Biochemist: An arginine juts from a helix of our target, a bacterial anti-sigma factor antagonist, with serines to one side and a hydrophobic patch to the other. The binder is a nanobody, and numbering is sequential along each chain.

The target sequence: MEINITQKDNLQIATIKGDIDSSVASEVTETIVPLVTENAKIILDMTEVEYMSSAGLRILLSTHRQATAKEAKLILVGLSEDIKDTMSVTGFLDFFTVSDSIDDAKKQLEG

The starting nanobody: QVQLVESGGGLVQPGRSLRLSCAASGYILSNALVAWYRQAPGKQRELVASILGADDTDYADSVKGRFTISRDNGKNTVYLQMNSLKPEDTAVYYCNVELPDYWGQGTQVTVSS

Predicted complex (target, then binder):
């Protein structure tokens, strides 16, 4: 599992490659949650994430809660069909802004 | 109105077992991400276990192999089976629905000789 961060102005793009489960949960949390600063704009690019356990969902939840507290914006990009289906049937997807591409996510953050 | 009511806590000797229950009213738990947290005196609240769906569970390292989270959708209830209890498990245990962030009032577990 790899995470790469690209920053431009107050837009941060975190690209995650590999599966997200409890074995990497601390590493992902310690990398992603500090990106969520006051009024930040965060894109989580999950295009190369094929599997995410409930530990991964909890990381997304923690990031969402931090974003709400900091009045930051968070967009999830490139969710696989399997991950999206899991989030949809649990009602989890309704709490997140989702986009198919980074370019579309950037447009949503500008609106 | 949503309520989460925890029960099953108490005073037990080390090595014994307890089963905590979290019953929900006003909210259906079957598809929710439900968690047990605990808070010991002077410490921050920490995750103990969580369950999503039928069998997507996760546990804190300190309780793996000793605690089991489960649910009964017919009773709209989530359980925490706590085996081989240790003094460091002493805490108030809280039931939580992670989204939209509902909390119970907590139940005390004390593990002491």
């Amino acid at each position: 599992m790899e995470i790469n961060i690209t920053q431009k102005d107050n837009l941060q793009i975190a690209t995650i490659k590999g599966d997200i489960d409890s074995s990497v949960a601390s590493e992902v949390t310690e990398t992603i949650v500090p990106l969520v600063t006051e009024n930040a704009k965060i894109i989580l690019d999950m295009t190369e994430v094929e599997y995410m356990s409930s530990a991964g969902l909890r990381i997304l939840l923690s990031t969402h809660r931090q974003a709400t507290a900091k009045e930051a914006k968070l967009i999830l990009v490139g969710l696989s069909e399997d991950i999206k289906d899991t989030m949809s049937v649990t009602g989890f997807l309704d709490f997140f802004t989702v986009s198919d591409s980074i370019d579309d996510a950037k447009k949503q953050l500008e609106g | 109105q949503v309520q989460l009511v925890e029960s099953g806590g108490g005073l037990v000797q080390p090595g014994r077992s307890l089963r905590l229950s979290c019953a929900a009213s006003g909210y259906i738990l079957s598809n929710a991400l439900v968690a047990w947290y605990r808070q010991a005196p002077g410490k921050q609240r920490e995750l103990v276990a969580s369950i999503l769906g039928a069998d997507d569970t996760d546990y804190a390292d300190s309780v793996k192999g000793r605690f089991t989270i489960s649910r009964d959708n017919g009773k709209n209830t989530v359980y925490l089976q706590m085996n081989s209890l240790k003094p460091e498990d002493t805490a108030v245990y809280y039931c939580n629905v992670e989204l939209p962030d509902y909390w119970g009032q907590g139940t005390q577990v004390t593990v002491s000789s």

How do they meet?

Structural biologist: All structures and outcomes here are computed predictions, untested by experiment. That arginine, target Arg58, hydrogen-bonds to binder Tyr37, rests against Leu47 and forms a salt bridge with Glu98. The binder's CDR2 loop covers target Ser54, while CDR3 reaches target Leu61, Arg65, Phe92 and Phe95.

Biochemist: What happens in the nanobody mutant p.Asp58Ser + p.Glu98Arg + p.Pro100Gln?

Structural biologist: Binder Glu98 pairs with target Arg58 and Arg65, Asp58 grazes target Ser22, Ser54 and Ala55, and Pro100 brushes Phe95. Predicted affinity decreases, so the starting design stays. No reliable pose emerges. An arginine facing two arginines probably causes repulsion, though the substitutions aren't separated.

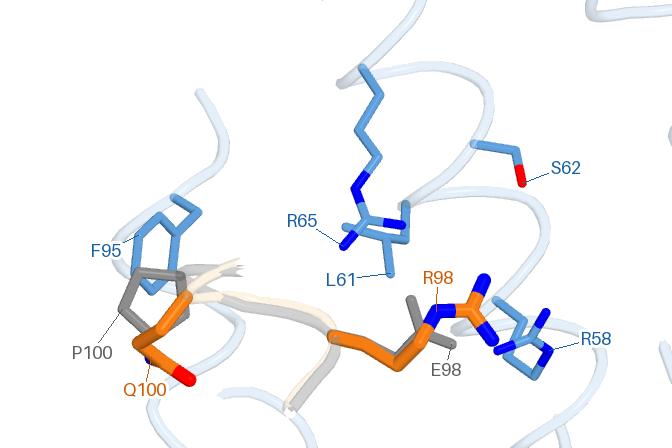
Substitutions p.Glu98Arg + p.Pro100Gln overlaid on the earlier pose near target Arg58, Arg65 and Phe95, with old side chains gray, new ones orange and target residues blue. Only one of the repeated predictions is pictured each time, with dashes for its possible hydrogen bonds; the text goes by what most predictions agree on, which may be fewer bonds.

Biochemist: And p.Asp58Glu?

Structural biologist: The binder's aspartate only skims target Ser22, Ser54 and Ala55. The substitution is computed to be favorable, and this mutant becomes the current lead. Glu58 settles against target Ser22 and Ala55, and binder Leu33 gains contact with target Leu57. The extra methylene plausibly supplies reach while preserving the charge.

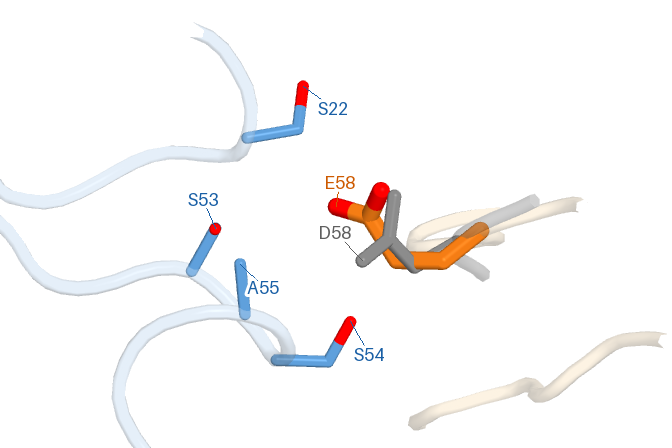
Substitution p.Asp58Glu beside target Ser22, Ser54 and Ala55.

Biochemist: What about p.Ala35Tyr + p.Ser50Gly + p.Pro100Thr?

Structural biologist: Binder Ala35 and Ser50 lie at the edge of target Arg58, and Pro100 leans on target Phe95. Predicted binding is greatly reduced, with no dependable pose. Tyrosine may crowd the arginine, or the other substitutions may loosen their loops.

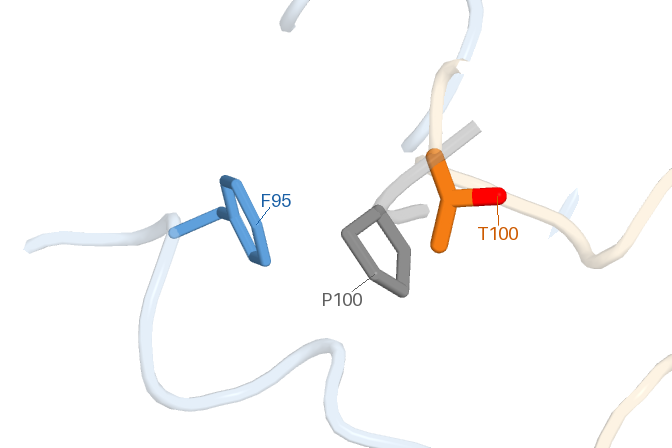
Substitution p.Pro100Thr overlaid on the earlier pose beside target Phe95.

Biochemist: How does p.Leu99Ile fare?

Structural biologist: Leu99, in CDR3, nestles among target Leu61, His64, Phe92, Phe95 and Phe96. Predicted binding is essentially unchanged, and the current lead keeps leucine. Isoleucine contacts target Leu61, Gly91, Phe92 and Phe95, while binder Leu33 loses target Leu57 and binder Glu98 loses Phe92. The patch seems to accept either aliphatic shape.

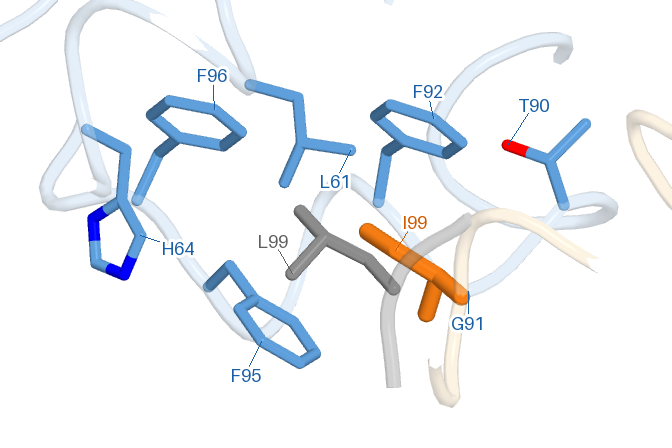
Substitution p.Leu99Ile among target Leu61, His64, Phe92 and Phe95.

Biochemist: And p.Tyr27Arg + p.Leu33Asn + p.Asp101Pro?

Structural biologist: In CDR1, Tyr27 grazes target Thr90 and Leu33 touches target Leu57 and Phe92; in CDR3, Asp101 pairs with target Arg65. Predicted affinity decreases sharply, and placement becomes uncertain. Losing a hydrophobic contact, losing a salt bridge and adding positive charge could each contribute.

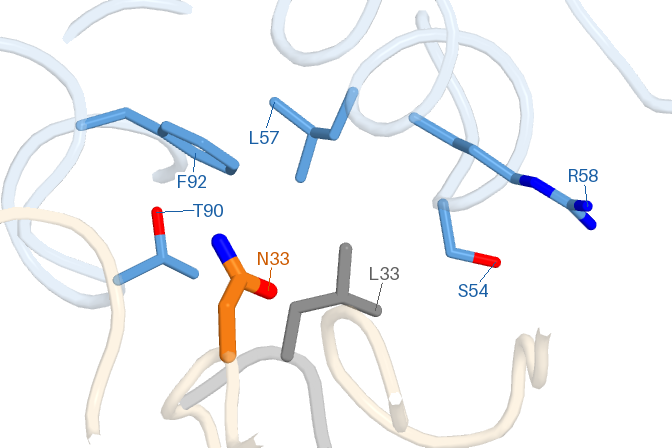
Substitution p.Leu33Asn near target Leu57, Thr90 and Phe92.

Biochemist: What does p.Tyr27Lys do alone?

Structural biologist: The tyrosine makes only glancing contact with target Thr90. Lysine is computed to be highly unfavorable, leaving no credible pose. So faint a contact doesn't explain that, although positive charge may be unwelcome near a site bearing arginines.

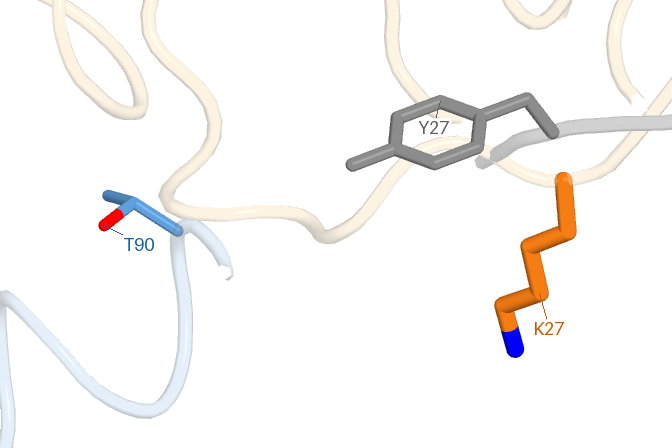
Substitution p.Tyr27Lys overlaid on the earlier pose near target Thr90.

Biochemist: How about p.Ser30Arg + p.Leu99Ile + p.Pro100Phe?

Structural biologist: Ser30, in CDR1, has no steady partner, Leu99 occupies the hydrophobic patch, and Pro100 meets target Phe95. Predicted affinity increases, and all three enter the current lead. Ile99 contacts target Gly91, Phe92 and Phe95 and makes a backbone hydrogen bond to Arg65, which Phe100 brushes. Arg30 finds no lasting contact. Binder Leu33 trades target Leu57 for Ser54, and Glu98 loses target Leu61 and Arg65. Since Ile99 alone is neutral, the gain presumably needs one or both of its companions, but the contacts don't settle how.

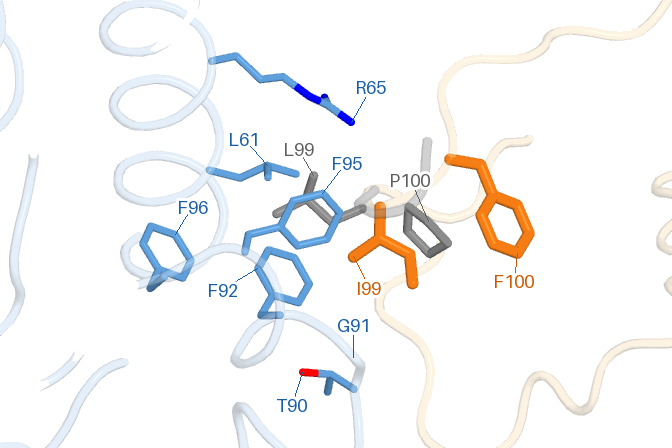
Substitutions p.Leu99Ile + p.Pro100Phe near target Arg65, Gly91, Phe92 and Phe95.

Biochemist: What follows from p.Glu98Asp + p.Ile99Leu + p.Phe100Arg?

Structural biologist: Binder Glu98 pairs with target Arg58, Ile99 lies on the patch, and Phe100 skims target Arg65. Predicted binding is much reduced, and the nanobody docks differently. Asp98 still pairs with target Arg58, Leu99 meets target Leu57, Thr90 and Phe92, and Arg100 has no steady partner. The shorter acid or the added cation might disfavor the earlier arrangement.

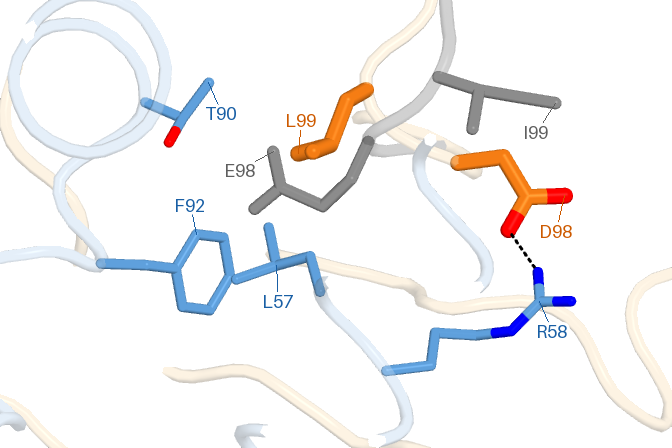
Substitutions p.Glu98Asp + p.Ile99Leu, with the earlier binder overlaid, near target Leu57, Arg58, Thr90 and Phe92.

Biochemist: And p.Leu33Asn + p.Asp56Gly + p.Glu58Tyr?

Structural biologist: Binder Leu33 touches target Ser54 and Phe92, Asp56 hydrogen-bonds to that serine, and binder Glu58 now pairs with target Arg58. The combination is computed to be very unfavorable and yields no trustworthy pose. Several interactions are probably lost together, so no single substitution takes the blame.

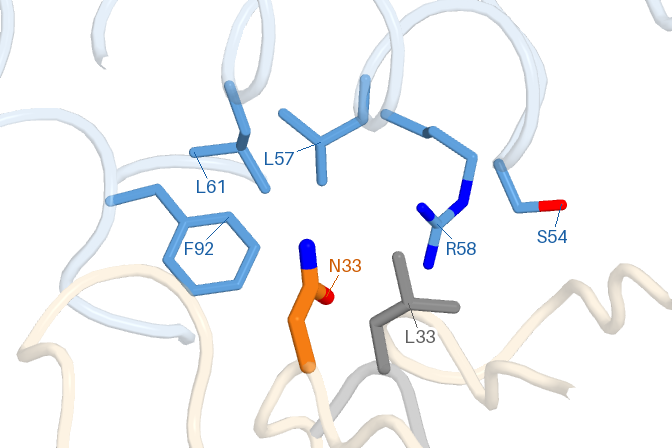
Substitution p.Leu33Asn near target Ser54, Arg58 and Phe92.

Biochemist: What of p.Leu52Phe?

Structural biologist: Leu52, in CDR2, sits against target Ser54. Predicted affinity decreases steeply, without a well-defined complex. The rigid ring may be too bulky so close to the helix.

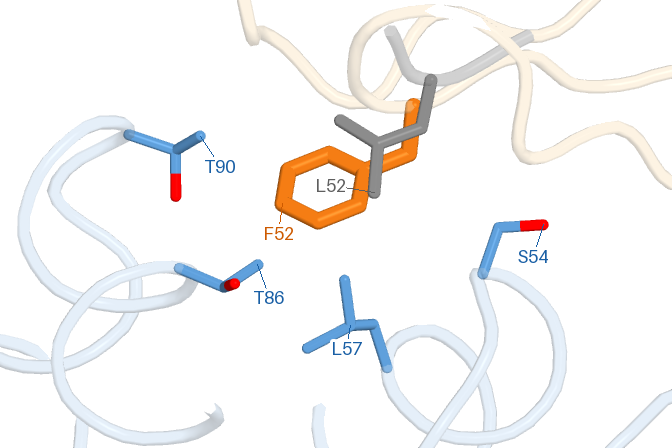
Substitution p.Leu52Phe near target Ser54, Leu57, Thr86 and Thr90.

Biochemist: And p.Leu33Glu?

Structural biologist: The leucine contacts target Ser54 and Phe92. Here predicted binding is severely reduced, and no pose is convincing. Despite the nearby target Arg58, this spot appears to need a nonpolar group, since burying a carboxylate costs it its hydration. That also fits both mutants carrying Asn33.

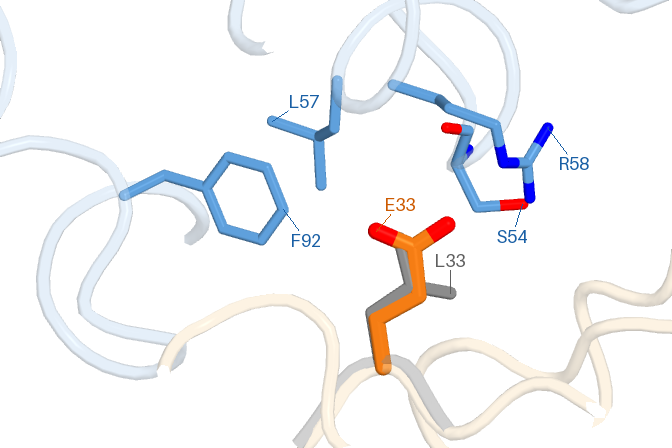
Substitution p.Leu33Glu overlaid on the earlier pose near target Ser54, Arg58 and Phe92.

Biochemist: How does p.Asp56Tyr compare with the current lead?

Structural biologist: Asp56, in CDR2, hydrogen-bonds to both the backbone and side chain of target Ser54. Tyrosine is computed to be strongly unfavorable, with the docking unresolved. A small carboxylate suits the exposed backbone amides where a helix begins, and a large phenol probably cannot replace it.

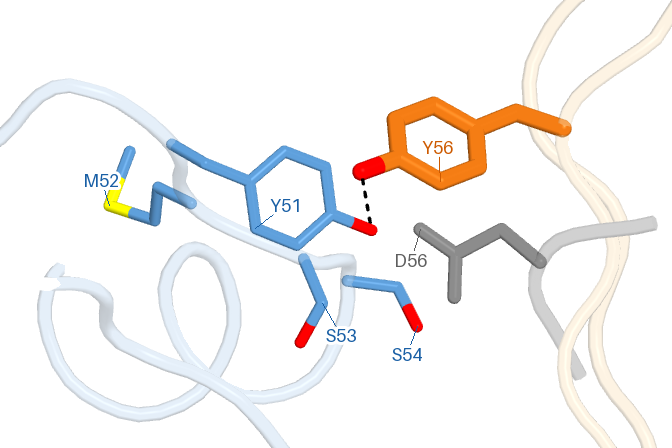
Substitution p.Asp56Tyr beside target Tyr51, Ser53 and Ser54.

Biochemist: What about p.Asp56Asn + p.Glu98Asn + p.Phe100Thr?

Structural biologist: The two acids engage target Ser54 and Arg58 respectively, and Phe100 grazes target Arg65. Predicted affinity decreases greatly, and no clear pose results. Amides can hydrogen-bond but cannot form salt bridges, so lost charge is a likely cause, though removing the ring may matter too.

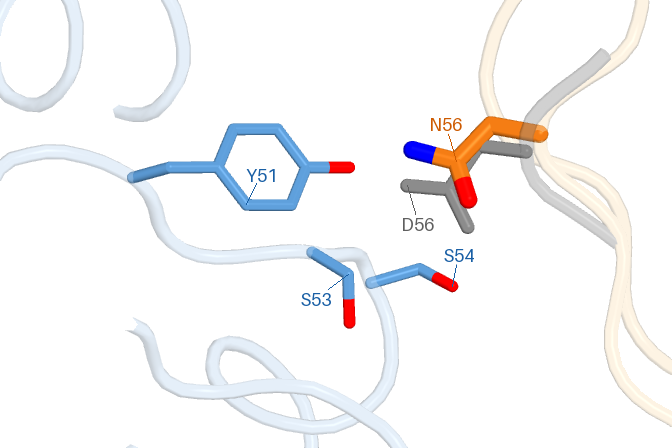
Substitution p.Asp56Asn overlaid on the earlier pose beside target Tyr51, Ser53 and Ser54.

Biochemist: And p.Asn31Gly?

Structural biologist: Asn31, in CDR1, rests on target Val89. Predicted binding is drastically reduced, and the nanobody can't be placed reliably. Glycine removes the contacting side chain and may also make the loop too flexible.

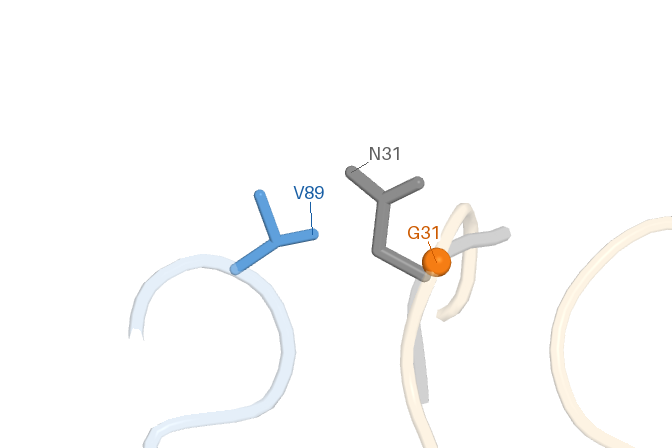
Substitution p.Asn31Gly beside target Val89.

Biochemist: What does p.Glu98Asp do by itself?

Structural biologist: The glutamate forms a salt bridge with target Arg58. Shortening it is computed to be highly unfavorable, with no secure pose. Reach apparently matters as well as charge, consistent with the earlier Asp98 mutant keeping its bridge in a different docking arrangement.

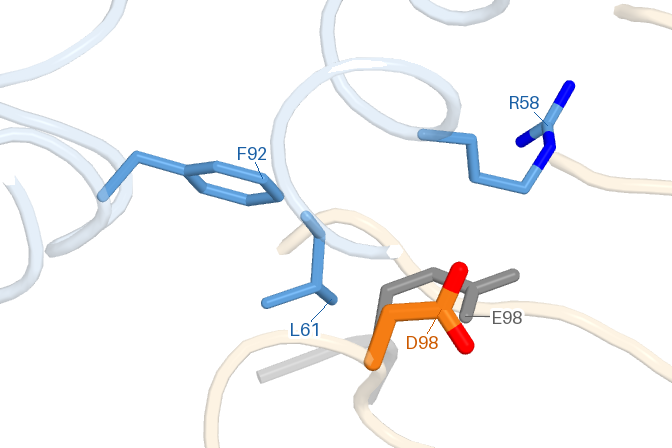
Substitution p.Glu98Asp near target Arg58, Leu61 and Phe92.

Biochemist: And p.Tyr27Met?

Structural biologist: Binder Tyr27 still just brushes target Thr90. Predicted binding is improved, and methionine joins the current lead. It has no steady target contact itself, but binder Glu98 regains target Arg65 and Leu61, and Ile99 regains Leu61. Meanwhile, Ile99 leaves target Gly91 and Leu33 leaves target Ser54. The benefit looks indirect: perhaps a flexible, neutral side chain lets the loops settle without the charge of lysine or arginine.

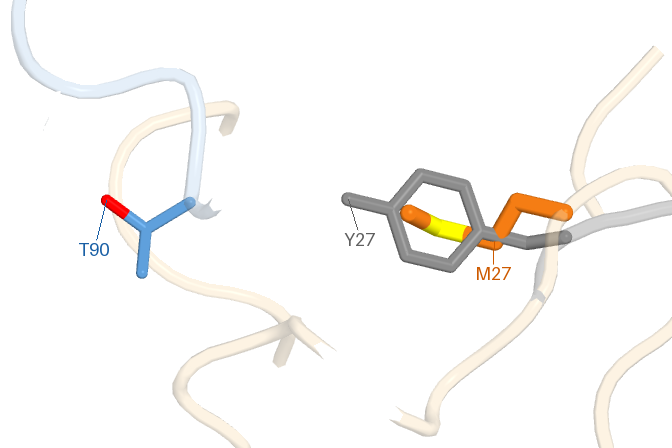
Substitution p.Tyr27Met near target Thr90.

Biochemist: How about p.Leu52Phe + p.Asp56Glu + p.Asp101Asn?

Structural biologist: Binder Leu52 touches target Ser54, Asp56 engages target Ser53 and Ser54, and Asp101 pairs with target Arg65. Predicted affinity decreases sharply, leaving the pose undetermined. Phe52 is damaging alone and could suffice, so this says little about the other two.

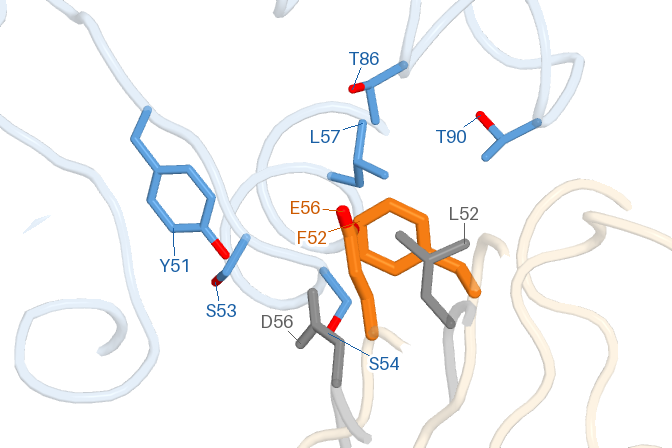
Substitutions p.Leu52Phe + p.Asp56Glu near target Ser53, Ser54, Leu57 and Thr90.

Biochemist: Which design comes out best overall?

Structural biologist: The one carrying p.Tyr27Met + p.Ser30Arg + p.Asp58Glu + p.Leu99Ile + p.Pro100Phe. Its predicted binding is greatly improved over the start, though confidence in the interface is only moderate.

Its sequence: QVQLVESGGGLVQPGRSLRLSCAASGMILRNALVAWYRQAPGKQRELVASILGADDTEYADSVKGRFTISRDNGKNTVYLQMNSLKPEDTAVYYCNVEIFDYWGQGTQVTVSS

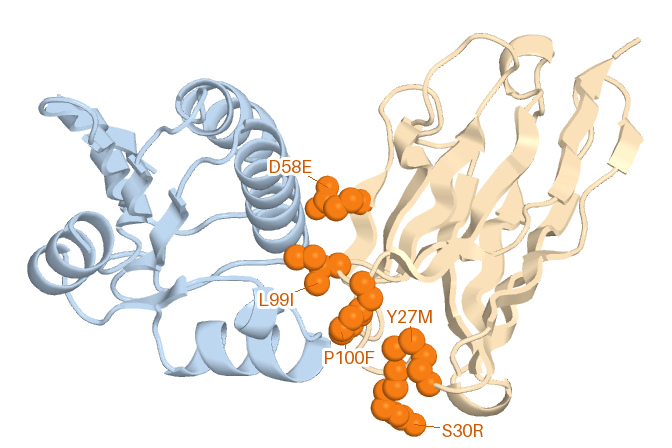
The whole final complex, with the target pale blue, the binder pale orange and side chains that differ from the start as orange spheres.

Biochemist: So what does this target want from a binder?

Structural biologist: The predictions favor acids facing its arginines. Binder Glu98 is long enough to pair with target Arg58 and Arg65, and Asp101 also meets Arg65. Framework Tyr37 and Leu47 flank target Arg58, though neither is varied. In CDR2, they favor Asp56 hydrogen-bonding to target Ser54, leucine at 52, and glutamate over aspartate at 58, beside target Ala55.

They also favor nonpolar cover for the hydrophobic patch: leucine or isoleucine at binder position 99 against target Leu61, Phe92 and Phe95, and binder Leu33 against Phe92. In the best design, binder Phe100 lies on target Gly91 and Phe95, though its own contribution is not isolated, and Asn31 holds the edge at target Val89.

On the binder, the predictions argue against positive charge at 27, glycine at 31, a charged side chain at 33, aromatic bulk at 52 or 56, and a shortened acid at 98.